# Mutating an antibody Fv against a Bacillus YopX family protein

The antibody covered a mixed surface on its target, a YopX family protein from Bacillus. On one side lay a strand bearing a glutamate and a lysine, and on the other a stretch of loop and helix presenting an arginine and a second lysine. Aromatic and other nonpolar side chains made up much of the rest.

Target sequence: MSIIKIRYAFRHKETGNIELKTYSIGQLEGRPARKLSPVFCEEFGYELINRDLYTGLKDKNGREIYDHDLAVFLGRTYTVCYFNGYYALTLNSSNINCIPLNSGIQIEVIGDVYQKPKVLGGAKR

Starting Fv: VH: QITLKESGPTLVKPTQTLTLTCTVSGFSLTLFQVHWIRQPPGKALEWLGVIYYDGDLDYNAAFMSRLTITKDNSKNQVVLTMNNMDPVDTATYYCARWADILFAFLYWGQGTLVTVSS VL: DIQMTQSPSSLSASVGDRVTITCKASQDIDENLAWYQQKPGKAPKLLIYDASKRFTGVPDRFSGSGYGTDFTFTISSLQPEDIATYFCQQGYSEPFTFGQGTKLEIK

The predicted pose of the binder on its target:
């Protein structure tokens, strides 16, 4: 039950700023997350642009790995993507020569496709 | 532009029923949830309950036997009713609006002090 | 219910000092922690959300950090107008709960 998490990605319509909000299954079933306002993000000028599932895996530093994360493996940067029942490290979001993601792979999450690596150090995951 | 204002009696006798009205402006009660929170003098804030945009309710279990929250969307009013008041219920009562993107209370009323004494 | 334990309960400091206040949650709340400032006779004012993000218009001297159960609020250089009581609040689950507050005074 605790391994179910969804990361909502919001973009500010005017500034382009990104807000990432992660919800666990407990929060989604609890009233604050489940009873979100119909205008949830729009009050502050944000729009929802994506929902990323937690892969169930953590990187070498204990950081949770989400769909659409950017990760380094063996010196190369990949995008985490879901293909036909599994998550994989991909180049250009392509399933050609992708590397299946499993608990035996030592990767490091460095960012996501929304904020890129140089803004990874923000207050959000 | 967004405001909440609590109104009602400031003095209540033990065992009486407290009724407070939160009048809101600058947002629609059909779109946003309003919470009631109180602060006993010198003590921590205590969350009492919420009425959601769709009229669903949730109450703090510690108060739910005595607590009723209702609203009138057309009048922009949220009403707190608390039965069987006791001197320990002396507190400043706030209504507040939750901001979902913040997971926090961004807009608060000014609060109203309710004293419960003989 | 998630209990929030805040320390210290009161603090006296000089203008220009670095001030640190802590909150501990009785269970893991991820980053779902807000900090408020409350001046006498006024409603709380939101300063920090998501443990470390400053709300719009909040001066840079206010900051927060933490994840899980242990959270810290810092005023980097105390100003005279910062006299207030400061509270943490968990936003993880209902009932939402608050720290008992830290009363900050200027020497």
């Amino acid at each position: 039950m605790s391994i179910i998490k969804i990361r909502y990605a919001f973009r500010h319509k005017e500034t382009g700023n990104i807000e990432l909000k992660t919800y666990s299954i407990g929060q989604l079933e609890g009233r604050p997350a489940r009873k979100l306002s119909p205008v949830f993000c729009e009050e502050f000028g944000y729009e929802l642009i994506n929902r990323d599932l937690y892969t169930g895996l953590k990187d070498k530093n204990g950081r949770e790995i989400y769909d659409h994360d950017l990760a380094v493996f063996l010196g190369r940067t990949y995008t985490v993507c879901y293909f036909n029942g599994y998550y994989a490290l991909t180049l250009n979001s392509s399933n050609i020569n992708c590397i299946p993601l499993n608990s035996g792979i030592q990767i490091e999450v460095i960012g996501d496709v929304y904020q890129k690596p140089k803004v990874l150090g923000g207050a959000k995951r | 532009q967004i405001t909440l204002k609590e109104s009602g009696p400031t003095l209540v006798k033990p065992t009486q029923t407290l009724t407070l009205t939160c009048t809101v402006s600058g947002f629609s009660l059909t779109l946003f949830q309003v919470h009631w929170i109180r602060q006993p003098p010198g003590k921590a804030l205590e969350w009492l309950g919420v009425i959601y945009y769709d009229g669903d309710l949730d109450y703090n279990a510690a108060f739910m036997s005595r607590l009723t929250i209702t609203k009138d969307n057309s009048k922009n009013q949220v009403v707190l009713t608390m039965n069987n008041m006791d001197p320990v219920d002396t507190a400043t009562y706030y209504c507040a609006r939750w901001a979902d993107i913040l997971f926090a209370f961004l807009y608060w009323g000014q609060g109203t002090l309710v004293t419960v004494s003989s | 219910d998630i209990q929030m334990t805040q320390s210290p309960s009161s603090l006296s400091a000089s203008v220009g000092d670095r001030v640190t206040i802590t909150c501990k949650a009785s269970q893991d709340i991820d980053e779902n922690l807000a900090w408020y400032q409350q001046k006498p006779g006024k409603a709380p004012k939101l300063l920090i959300y998501d443990a470390s993000k400053r709300f719009t218009g909040v001066p840079d001297r206010f900051s927060g950090s933490g994840y899980g159960t242990d959270f810290t609020f810092t005023i980097s250089s105390l100003q005279p107008e910062d006299i207030a009581t400061y509270f943490c609040q968990q936003g993880y689950s209902e009932p939402f709960t608050f720290g008992q507050g830290t009363k900050l005074e200027i020497k």

Binder residues are marked HC (heavy chain) or LC (light chain), and unmarked residues belong to the target. Numbering runs sequentially along each chain and follows no antibody scheme. All structures and outcomes here were computed, not measured, and real binding may differ. Each trial altered the working design, meaning the best one up to that point.

## Trial 1: LC Glu94Leu

LC Glu94, in CDR-L3, rested against target Arg31 and Pro32. Carrying LC Glu94Leu, the Fv was predicted to bind more weakly than the starting design, which was retained. The variant could not be placed reliably on the target, so its contacts offered no explanation. An acid plausibly suited the neighborhood of Arg31 better than a hydrocarbon did.

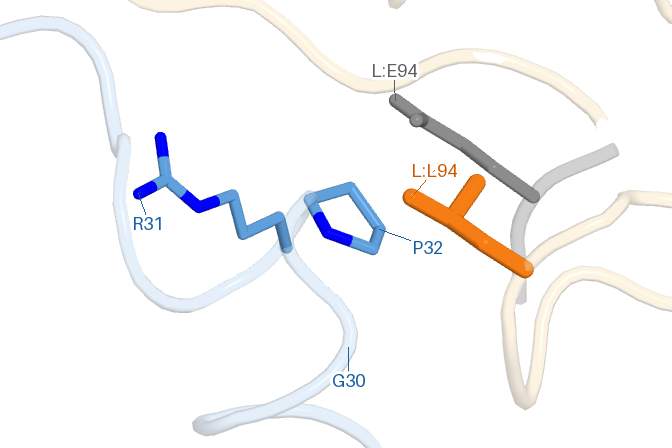
LC Glu94Leu, with the old side chain in gray, the new one in orange and target Gly30, Arg31 and Pro32 in blue. Only one of the repeated predictions is pictured each time, with dashes for its possible hydrogen bonds; the discussion ignores those that don't recur across predictions.

## Trial 2: LC Thr56Trp

LC Thr56, in CDR-L2, had no consistent contact with the target. Once the binder took on LC Thr56Trp, its predicted engagement was enhanced, and this became the working design. The tryptophan lay against target Phe44 and Tyr46, while HC Tyr53 picked up Lys35. The large indole probably reached an aromatic patch that threonine was too short to cover.

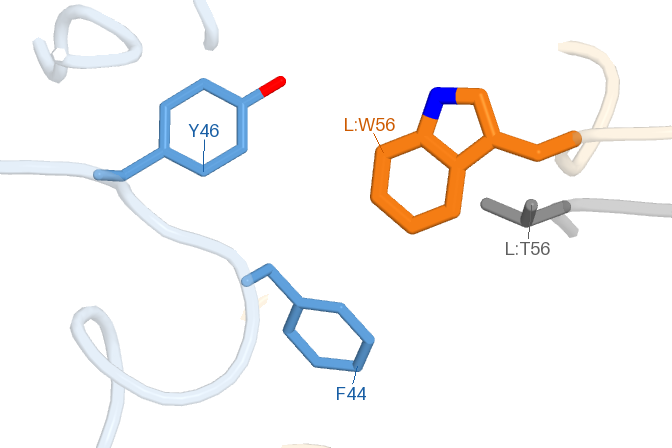
LC Thr56Trp with target Phe44 and Tyr46.

## Trial 3: HC Leu106Ala

HC Leu106, in CDR-H3, leaned on target Phe44. HC Leu106Ala was expected to impair binding and was dropped. Alanine made no lasting contact, and LC Glu94 lost Pro32. HC Leu102 now met Phe44, but apparently could not replace the nonpolar cover that had been removed.

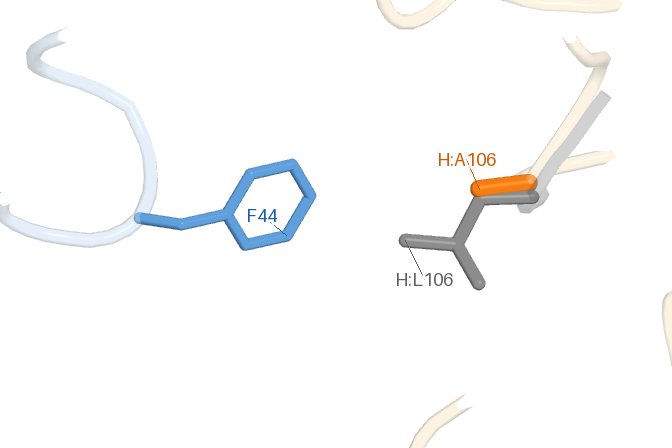
HC Leu106Ala with target Phe44.

## Trial 4: LC Asp50Lys

LC Asp50, in CDR-L2, formed a salt bridge with target Lys21 while sitting near the like-charged Glu19. The bottom line on LC Asp50Lys was far poorer predicted binding, so aspartate stayed. No dependable binding geometry emerged. Reversing the charge presumably turned attraction to Lys21 into repulsion, outweighing any relief near Glu19.

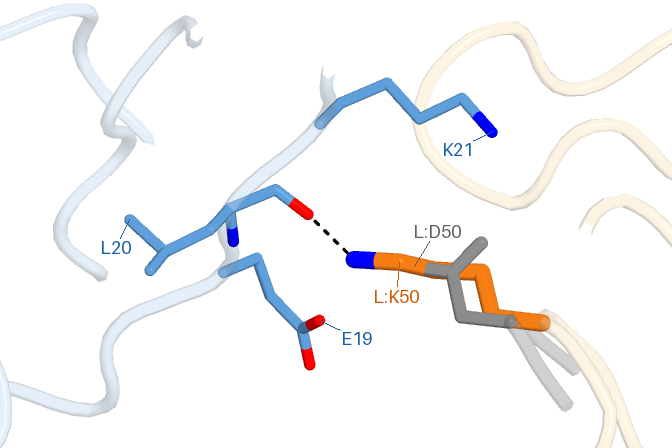
LC Asp50Lys with target Glu19, Leu20 and Lys21.

## Trial 5: HC Gln33Asn

HC Gln33, in CDR-H1, only grazed target Lys35. After HC Gln33Asn, the computed affinity was higher, and the mutation joined the working design. Asparagine hydrogen-bonded to the Lys35 backbone, suggesting that an amide one methylene shorter sat at a better distance. HC Trp98 also gained contact with Pro32, and LC Glu94 formed a backbone-to-backbone hydrogen bond with Arg31, although HC Tyr53 let go of Lys35.

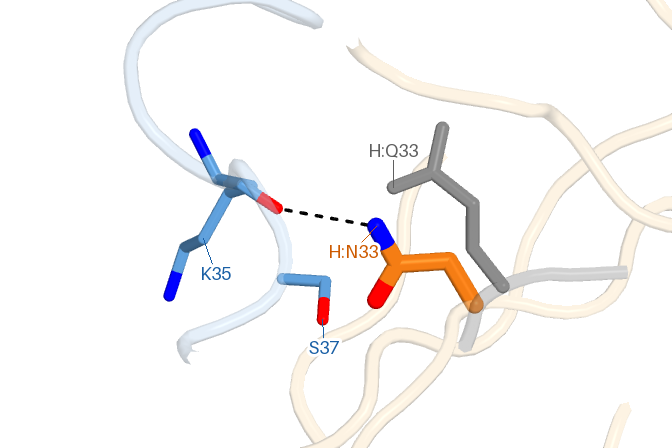
HC Gln33Asn with target Lys35 and Ser37.

## Trial 6: HC Leu57Gln/Asp100Gln/Tyr107Ile

In CDR-H2, the backbone of HC Leu57 hydrogen-bonded to target Arg31. In CDR-H3, HC Asp100 touched Leu36 and Phe40 and bonded to the Ser37 backbone, while HC Tyr107 skimmed Glu43 and Phe44. Carrying all three mutations, the Fv was modelled as a weaker binder, and none was kept.

HC Gln57 and HC Ile107 held no regular contacts. HC Gln100 stayed against Leu36 and Phe40 but bonded to Tyr23 in place of Ser37. HC Tyr52 and HC Asp56 lost their interactions with Arg31, and HC Phe32 lost Ser37. A looser hold on those two target residues was the likely cost, though no single mutation could be blamed.

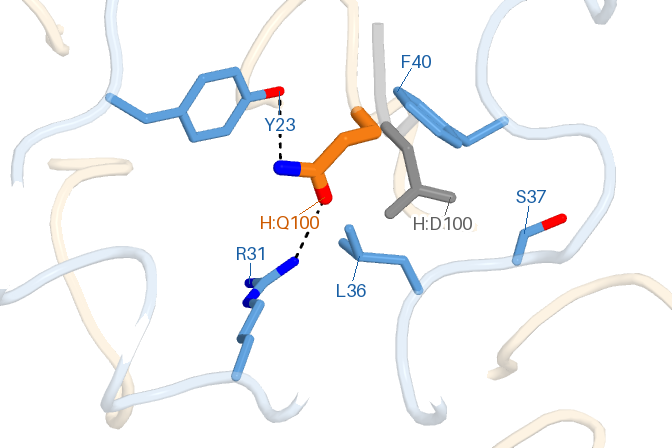
HC Asp100Gln with target Tyr23, Arg31, Leu36, Ser37 and Phe40.

## Trial 7: HC Tyr52Gly/Asp56Ser/Leu57Ile

Within CDR-H2, HC Tyr52 lay against target Arg31 and Lys35, HC Asp56 formed salt bridges with both, and HC Leu57 bonded to Arg31 through its backbone. With these mutations on board, the binder's predicted engagement was severely impaired, and they were discarded.

The glycine had no stable contact, and the serine and isoleucine merely brushed Pro32. HC Asp58 also lost Arg31, amid other gains and losses across the interface. Removing a ring and a negative charge together probably left the two basic target residues poorly partnered.

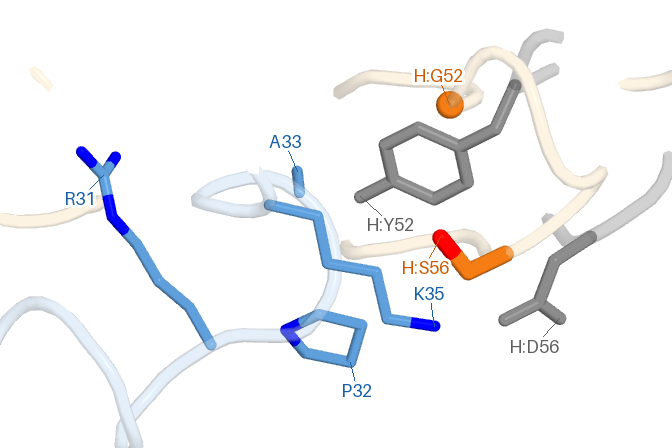
HC Tyr52Gly/Asp56Ser with target Arg31, Pro32, Ala33 and Lys35.

## Trial 8: LC Lys53Asn

LC Lys53, in CDR-L2, made a salt bridge with target Glu19 and a hydrogen bond to the Leu20 backbone. LC Lys53Asn was predicted to impair binding greatly, so lysine remained. The variant's placement was uncertain. Shorter and uncharged, asparagine could not supply the salt bridge and may have fallen short of the strand backbone too.

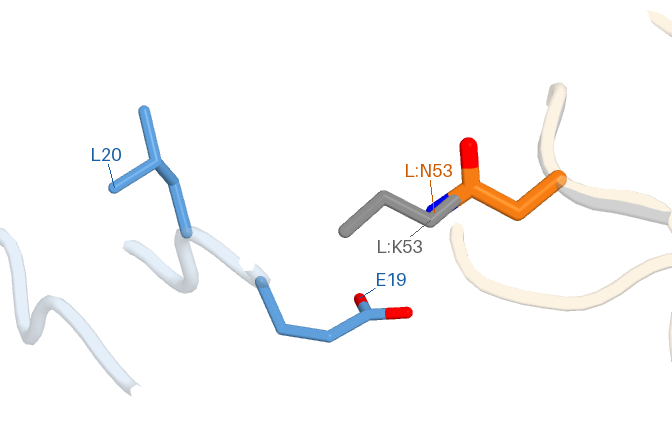
LC Lys53Asn, overlaid on the earlier design's pose, with target Glu19 and Leu20.

## Trial 9: LC Glu31Lys

LC Glu31, in CDR-L1, hydrogen-bonded to the backbone of target Thr22. The verdict on LC Glu31Lys was much poorer computed binding, and it was set aside. Lysine lost that bond and made only glancing contact with Leu20, plausibly because it cannot accept a hydrogen bond as a carboxylate does. The disturbance extended to the heavy chain, where HC Asp56 and HC Leu57 lost their bonds to Arg31.

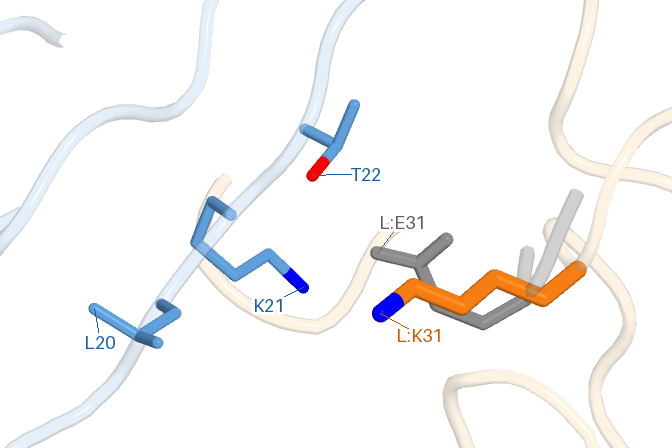
LC Glu31Lys with target Leu20, Lys21 and Thr22.

## Trial 10: HC Phe103Met

HC Phe103, in CDR-H3, nestled among target Lys21, Tyr23, Pro32, Ala33 and Leu36. After HC Phe103Met, the predicted affinity was about the same, and the working design kept phenylalanine. Methionine retained only the Tyr23 contact. The ring's wider reach seemed to add little, with a flexible nonpolar side chain serving about as well.

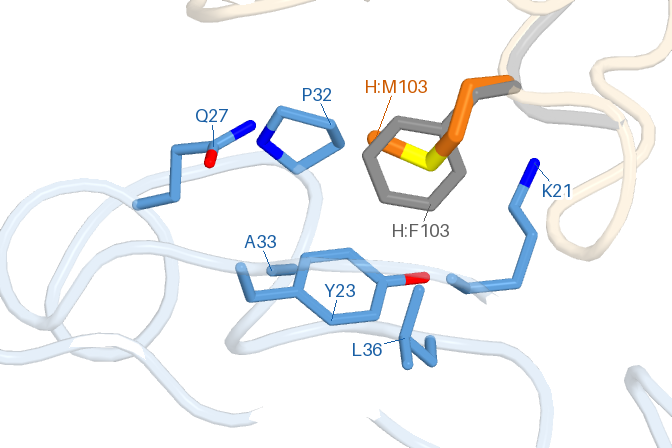
HC Phe103Met with target Lys21, Tyr23, Pro32, Ala33 and Leu36.

## Trial 11: HC Tyr53Val/HC Trp98Val/LC Lys53Phe

HC Tyr53 in CDR-H2 covered target Ser37 and Pro38, HC Trp98 in CDR-H3 met Pro32, and LC Lys53 bonded to Glu19 and Leu20. Carrying the three replacements, the Fv was expected to be a far weaker binder and was not pursued. It had no trustworthy modelled position. Given trial 8, losing the lysine may have been enough, and the cost of shrinking the two aromatics could not be separated out.

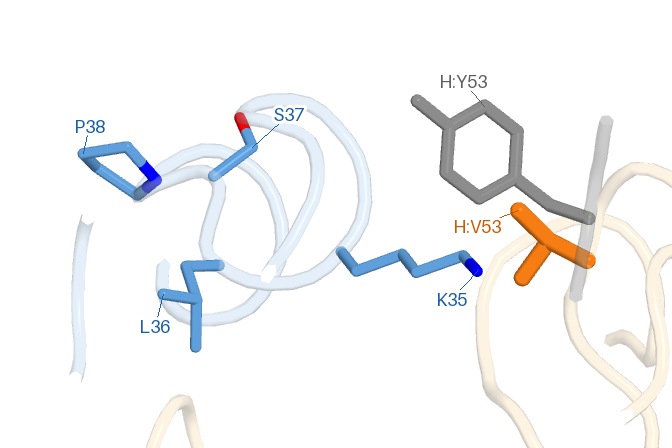
HC Tyr53Val with target Lys35, Leu36, Ser37 and Pro38.

## Trial 12: HC Tyr53Leu/HC Leu106Tyr/LC Glu94Tyr

HC Tyr53 touched target Ser37 and Pro38, and HC Leu106 touched Phe44. LC Glu94 lay along Arg31 and Pro32, sharing a backbone hydrogen bond with the former. When the binder took on this set, its modelled engagement was sharply impaired, and the working design stood.

HC Leu53 moved to Lys35, HC Tyr106 kept Phe44, and LC Tyr94 found no steady partner. Two more binder rings reached Phe44, but HC Tyr52, HC Asp56 and HC Leu57 lost their interactions with Arg31. The extra aromatic contact apparently could not offset that loss.

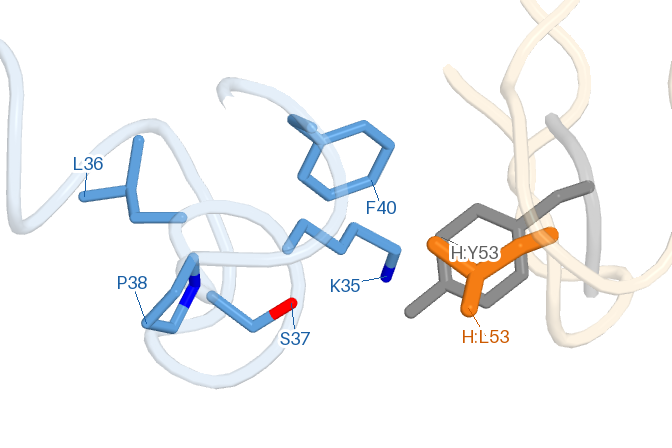
HC Tyr53Leu with target Lys35, Leu36, Ser37, Pro38 and Phe40.

## Trial 13: HC Arg97Trp/HC Ile101Pro/LC Gly91Ala

In CDR-H3, HC Arg97 paired with target Glu43, and HC Ile101 sat among Phe10, Cys41, Phe44 and Tyr46. LC Gly91, in CDR-L3, lightly touched Gln27 and Pro32. The combination was predicted to impair binding heavily and was rejected. Without a reliable complex, the cause stayed open. The missing positive charge, proline's constraint on the loop and crowding at the former glycine were all candidates.

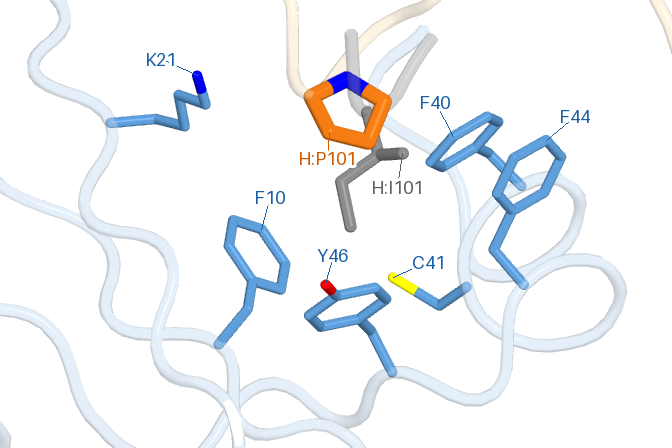
HC Ile101Pro with target Phe10, Lys21, Phe40, Cys41, Phe44 and Tyr46.

## Trial 14: HC Tyr53Arg

The ring of HC Tyr53 rested on target Ser37 and Pro38. HC Tyr53Arg came down to poorer predicted binding, so tyrosine stayed. Arginine kept Ser37 and bonded to the Arg34 backbone, and the binder shifted on the target. HC Asp54 and HC Asp56 formed salt bridges with Arg34, giving up those with Lys35 and Arg31 respectively, while HC Asp100 paired with Arg31. The new pairs seemingly did not repay the loss of the original arrangement.

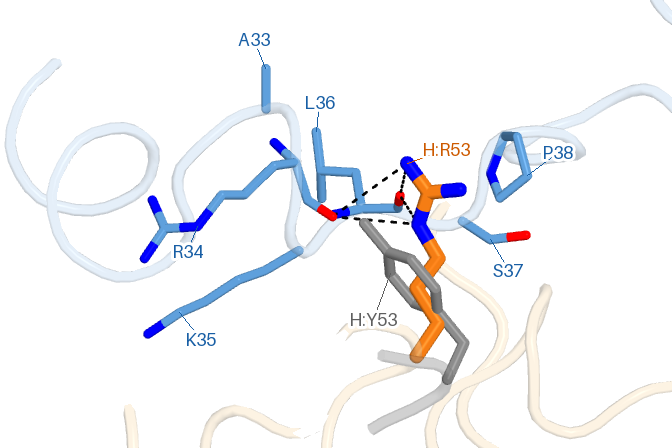
HC Tyr53Arg with target Arg34, Lys35, Ser37 and Pro38.

## Trial 15: HC Arg97Ser/HC Ala99Leu/LC Asn32Asp

HC Arg97 formed its salt bridge with target Glu43, nearby HC Ala99 abutted Phe44, and LC Asn32 in CDR-L1 hydrogen-bonded to Lys21. After these mutations, the expected affinity was far lower, and they were left behind. The binder's position could not be resolved with confidence. As in trial 13, HC Arg97 had been removed, which hinted that its charge mattered, but neither trial isolated it.

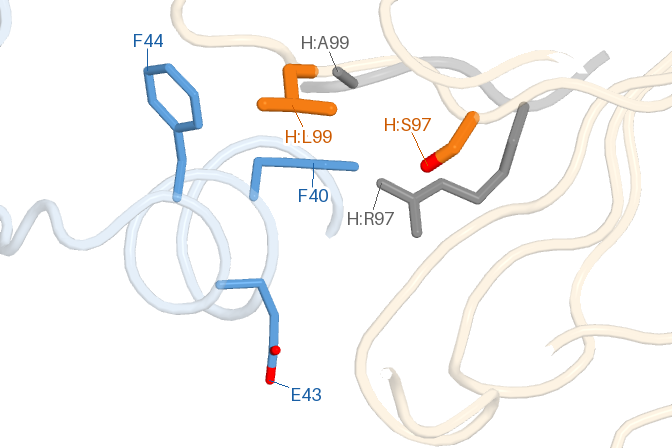
HC Arg97Ser/Ala99Leu with target Phe40, Glu43 and Phe44.

## Trial 16: HC Ile101Leu/HC Phe103Met/LC Asp30Met

HC Ile101 occupied the cluster of target Phe10, Cys41, Phe44 and Tyr46, and HC Phe103 contacted Tyr23 and its surroundings. LC Asp30, in CDR-L1, made a salt bridge with Lys5. Carrying these mutations, the Fv was predicted to be a far stronger binder and became the working design.

HC Leu101 kept the same nonpolar neighbors and added a hydrogen bond from its backbone to Lys21. HC Met103 touched Tyr23, and LC Met30 lay against Lys5 and Thr22. Leucine's different branching may have let the loop settle, while LC Met30 may have buried more surface than the aspartate. HC Phe103Met had been neutral alone, so the gain probably came from one or both of its companions, or from the combination.

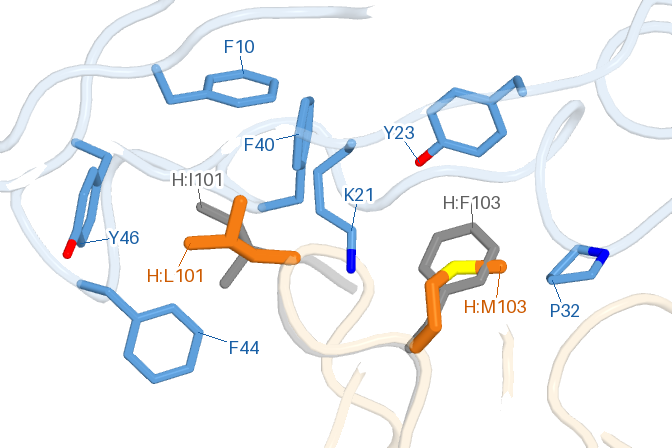
HC Ile101Leu/Phe103Met with target Phe10, Lys21, Tyr23, Phe44 and Tyr46.

## Trial 17: HC Phe32Gln/LC Met30Phe/LC Ser93Tyr

HC Phe32, in CDR-H1, spanned target Ser37, Val39 and Glu43. LC Met30 met Lys5 and Thr22, and LC Ser93 in CDR-L3 scarcely reached Arg31 and Pro32. With this set in place, the binder's computed engagement was greatly impaired, and the set was not adopted.

HC Gln32 kept only faint contact with the ring's former partners. LC Phe30 touched Ile3 and Lys5, LC Tyr93 reached Gly26, and neighboring LC Glu94 lost its backbone bond to Arg31. That loss and the missing heavy-chain ring could both have contributed.

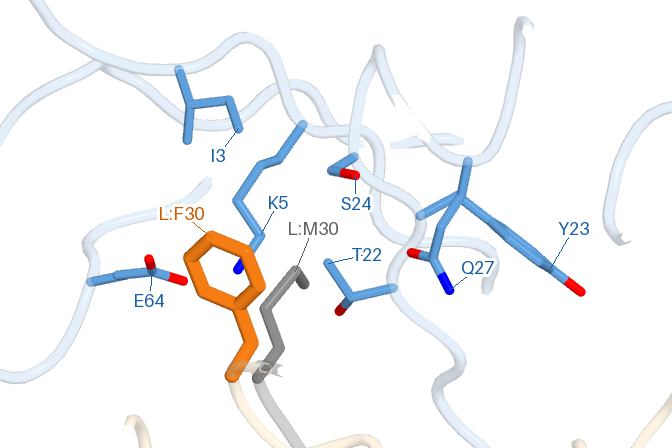
LC Met30Phe with target Ile3, Lys5, Thr22 and nearby residues.

## The final design: HC Gln33Asn/Ile101Leu/Phe103Met and LC Asp30Met/Thr56Trp

The best design combined the mutations of trials 2, 5 and 16. It was predicted to bind far better than the starting Fv, and its interface was modelled with confidence.

Final Fv: VH: QITLKESGPTLVKPTQTLTLTCTVSGFSLTLFNVHWIRQPPGKALEWLGVIYYDGDLDYNAAFMSRLTITKDNSKNQVVLTMNNMDPVDTATYYCARWADLLMAFLYWGQGTLVTVSS VL: DIQMTQSPSSLSASVGDRVTITCKASQDIMENLAWYQQKPGKAPKLLIYDASKRFWGVPDRFSGSGYGTDFTFTISSLQPEDIATYFCQQGYSEPFTFGQGTKLEIK

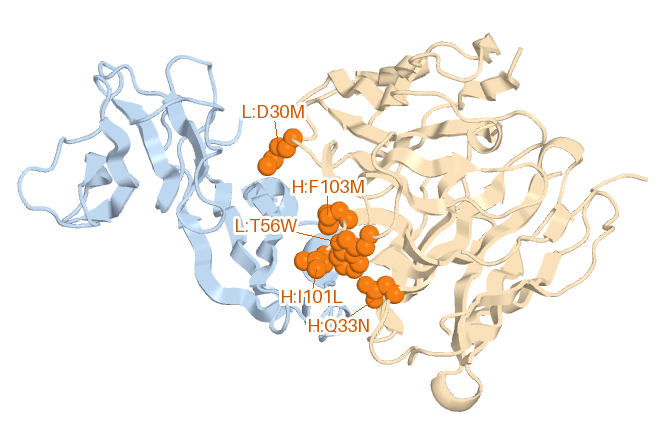
The whole final complex, with the target in pale blue, the binder in pale orange and side chains that differ from the start as orange spheres.

## What this target wanted from a binder

Around target Phe44, the predictions favored ample nonpolar cover: tryptophan at LC 56, leucine over alanine at HC 106, and an aliphatic residue at HC 101. Leucine at that last position arrived together with methionine at LC 30, so their shares of the gain remained unknown. HC 103 accepted either phenylalanine or methionine against Tyr23.

At target Arg31 and Lys35, they favored keeping the acids HC Asp54, HC Asp56 and LC Glu94 along with the ring of HC Tyr52, plus a short amide at HC 33. Rings at HC 32 and HC 53 appeared to suit Ser37 to Val39, although that evidence came mostly from combined mutations. Along the strand, the preferred partners were LC Lys53 for Glu19, LC Asp50 for Lys21 and LC Glu31 for the Thr22 backbone. Support for HC Arg97 opposite Glu43 was less direct.

The predictions argued most clearly against reversing the charge at LC 31 or LC 50, or removing it at LC 53. They also disfavored changes that pulled CDR-H2 away from target Arg31, even when new contacts appeared elsewhere.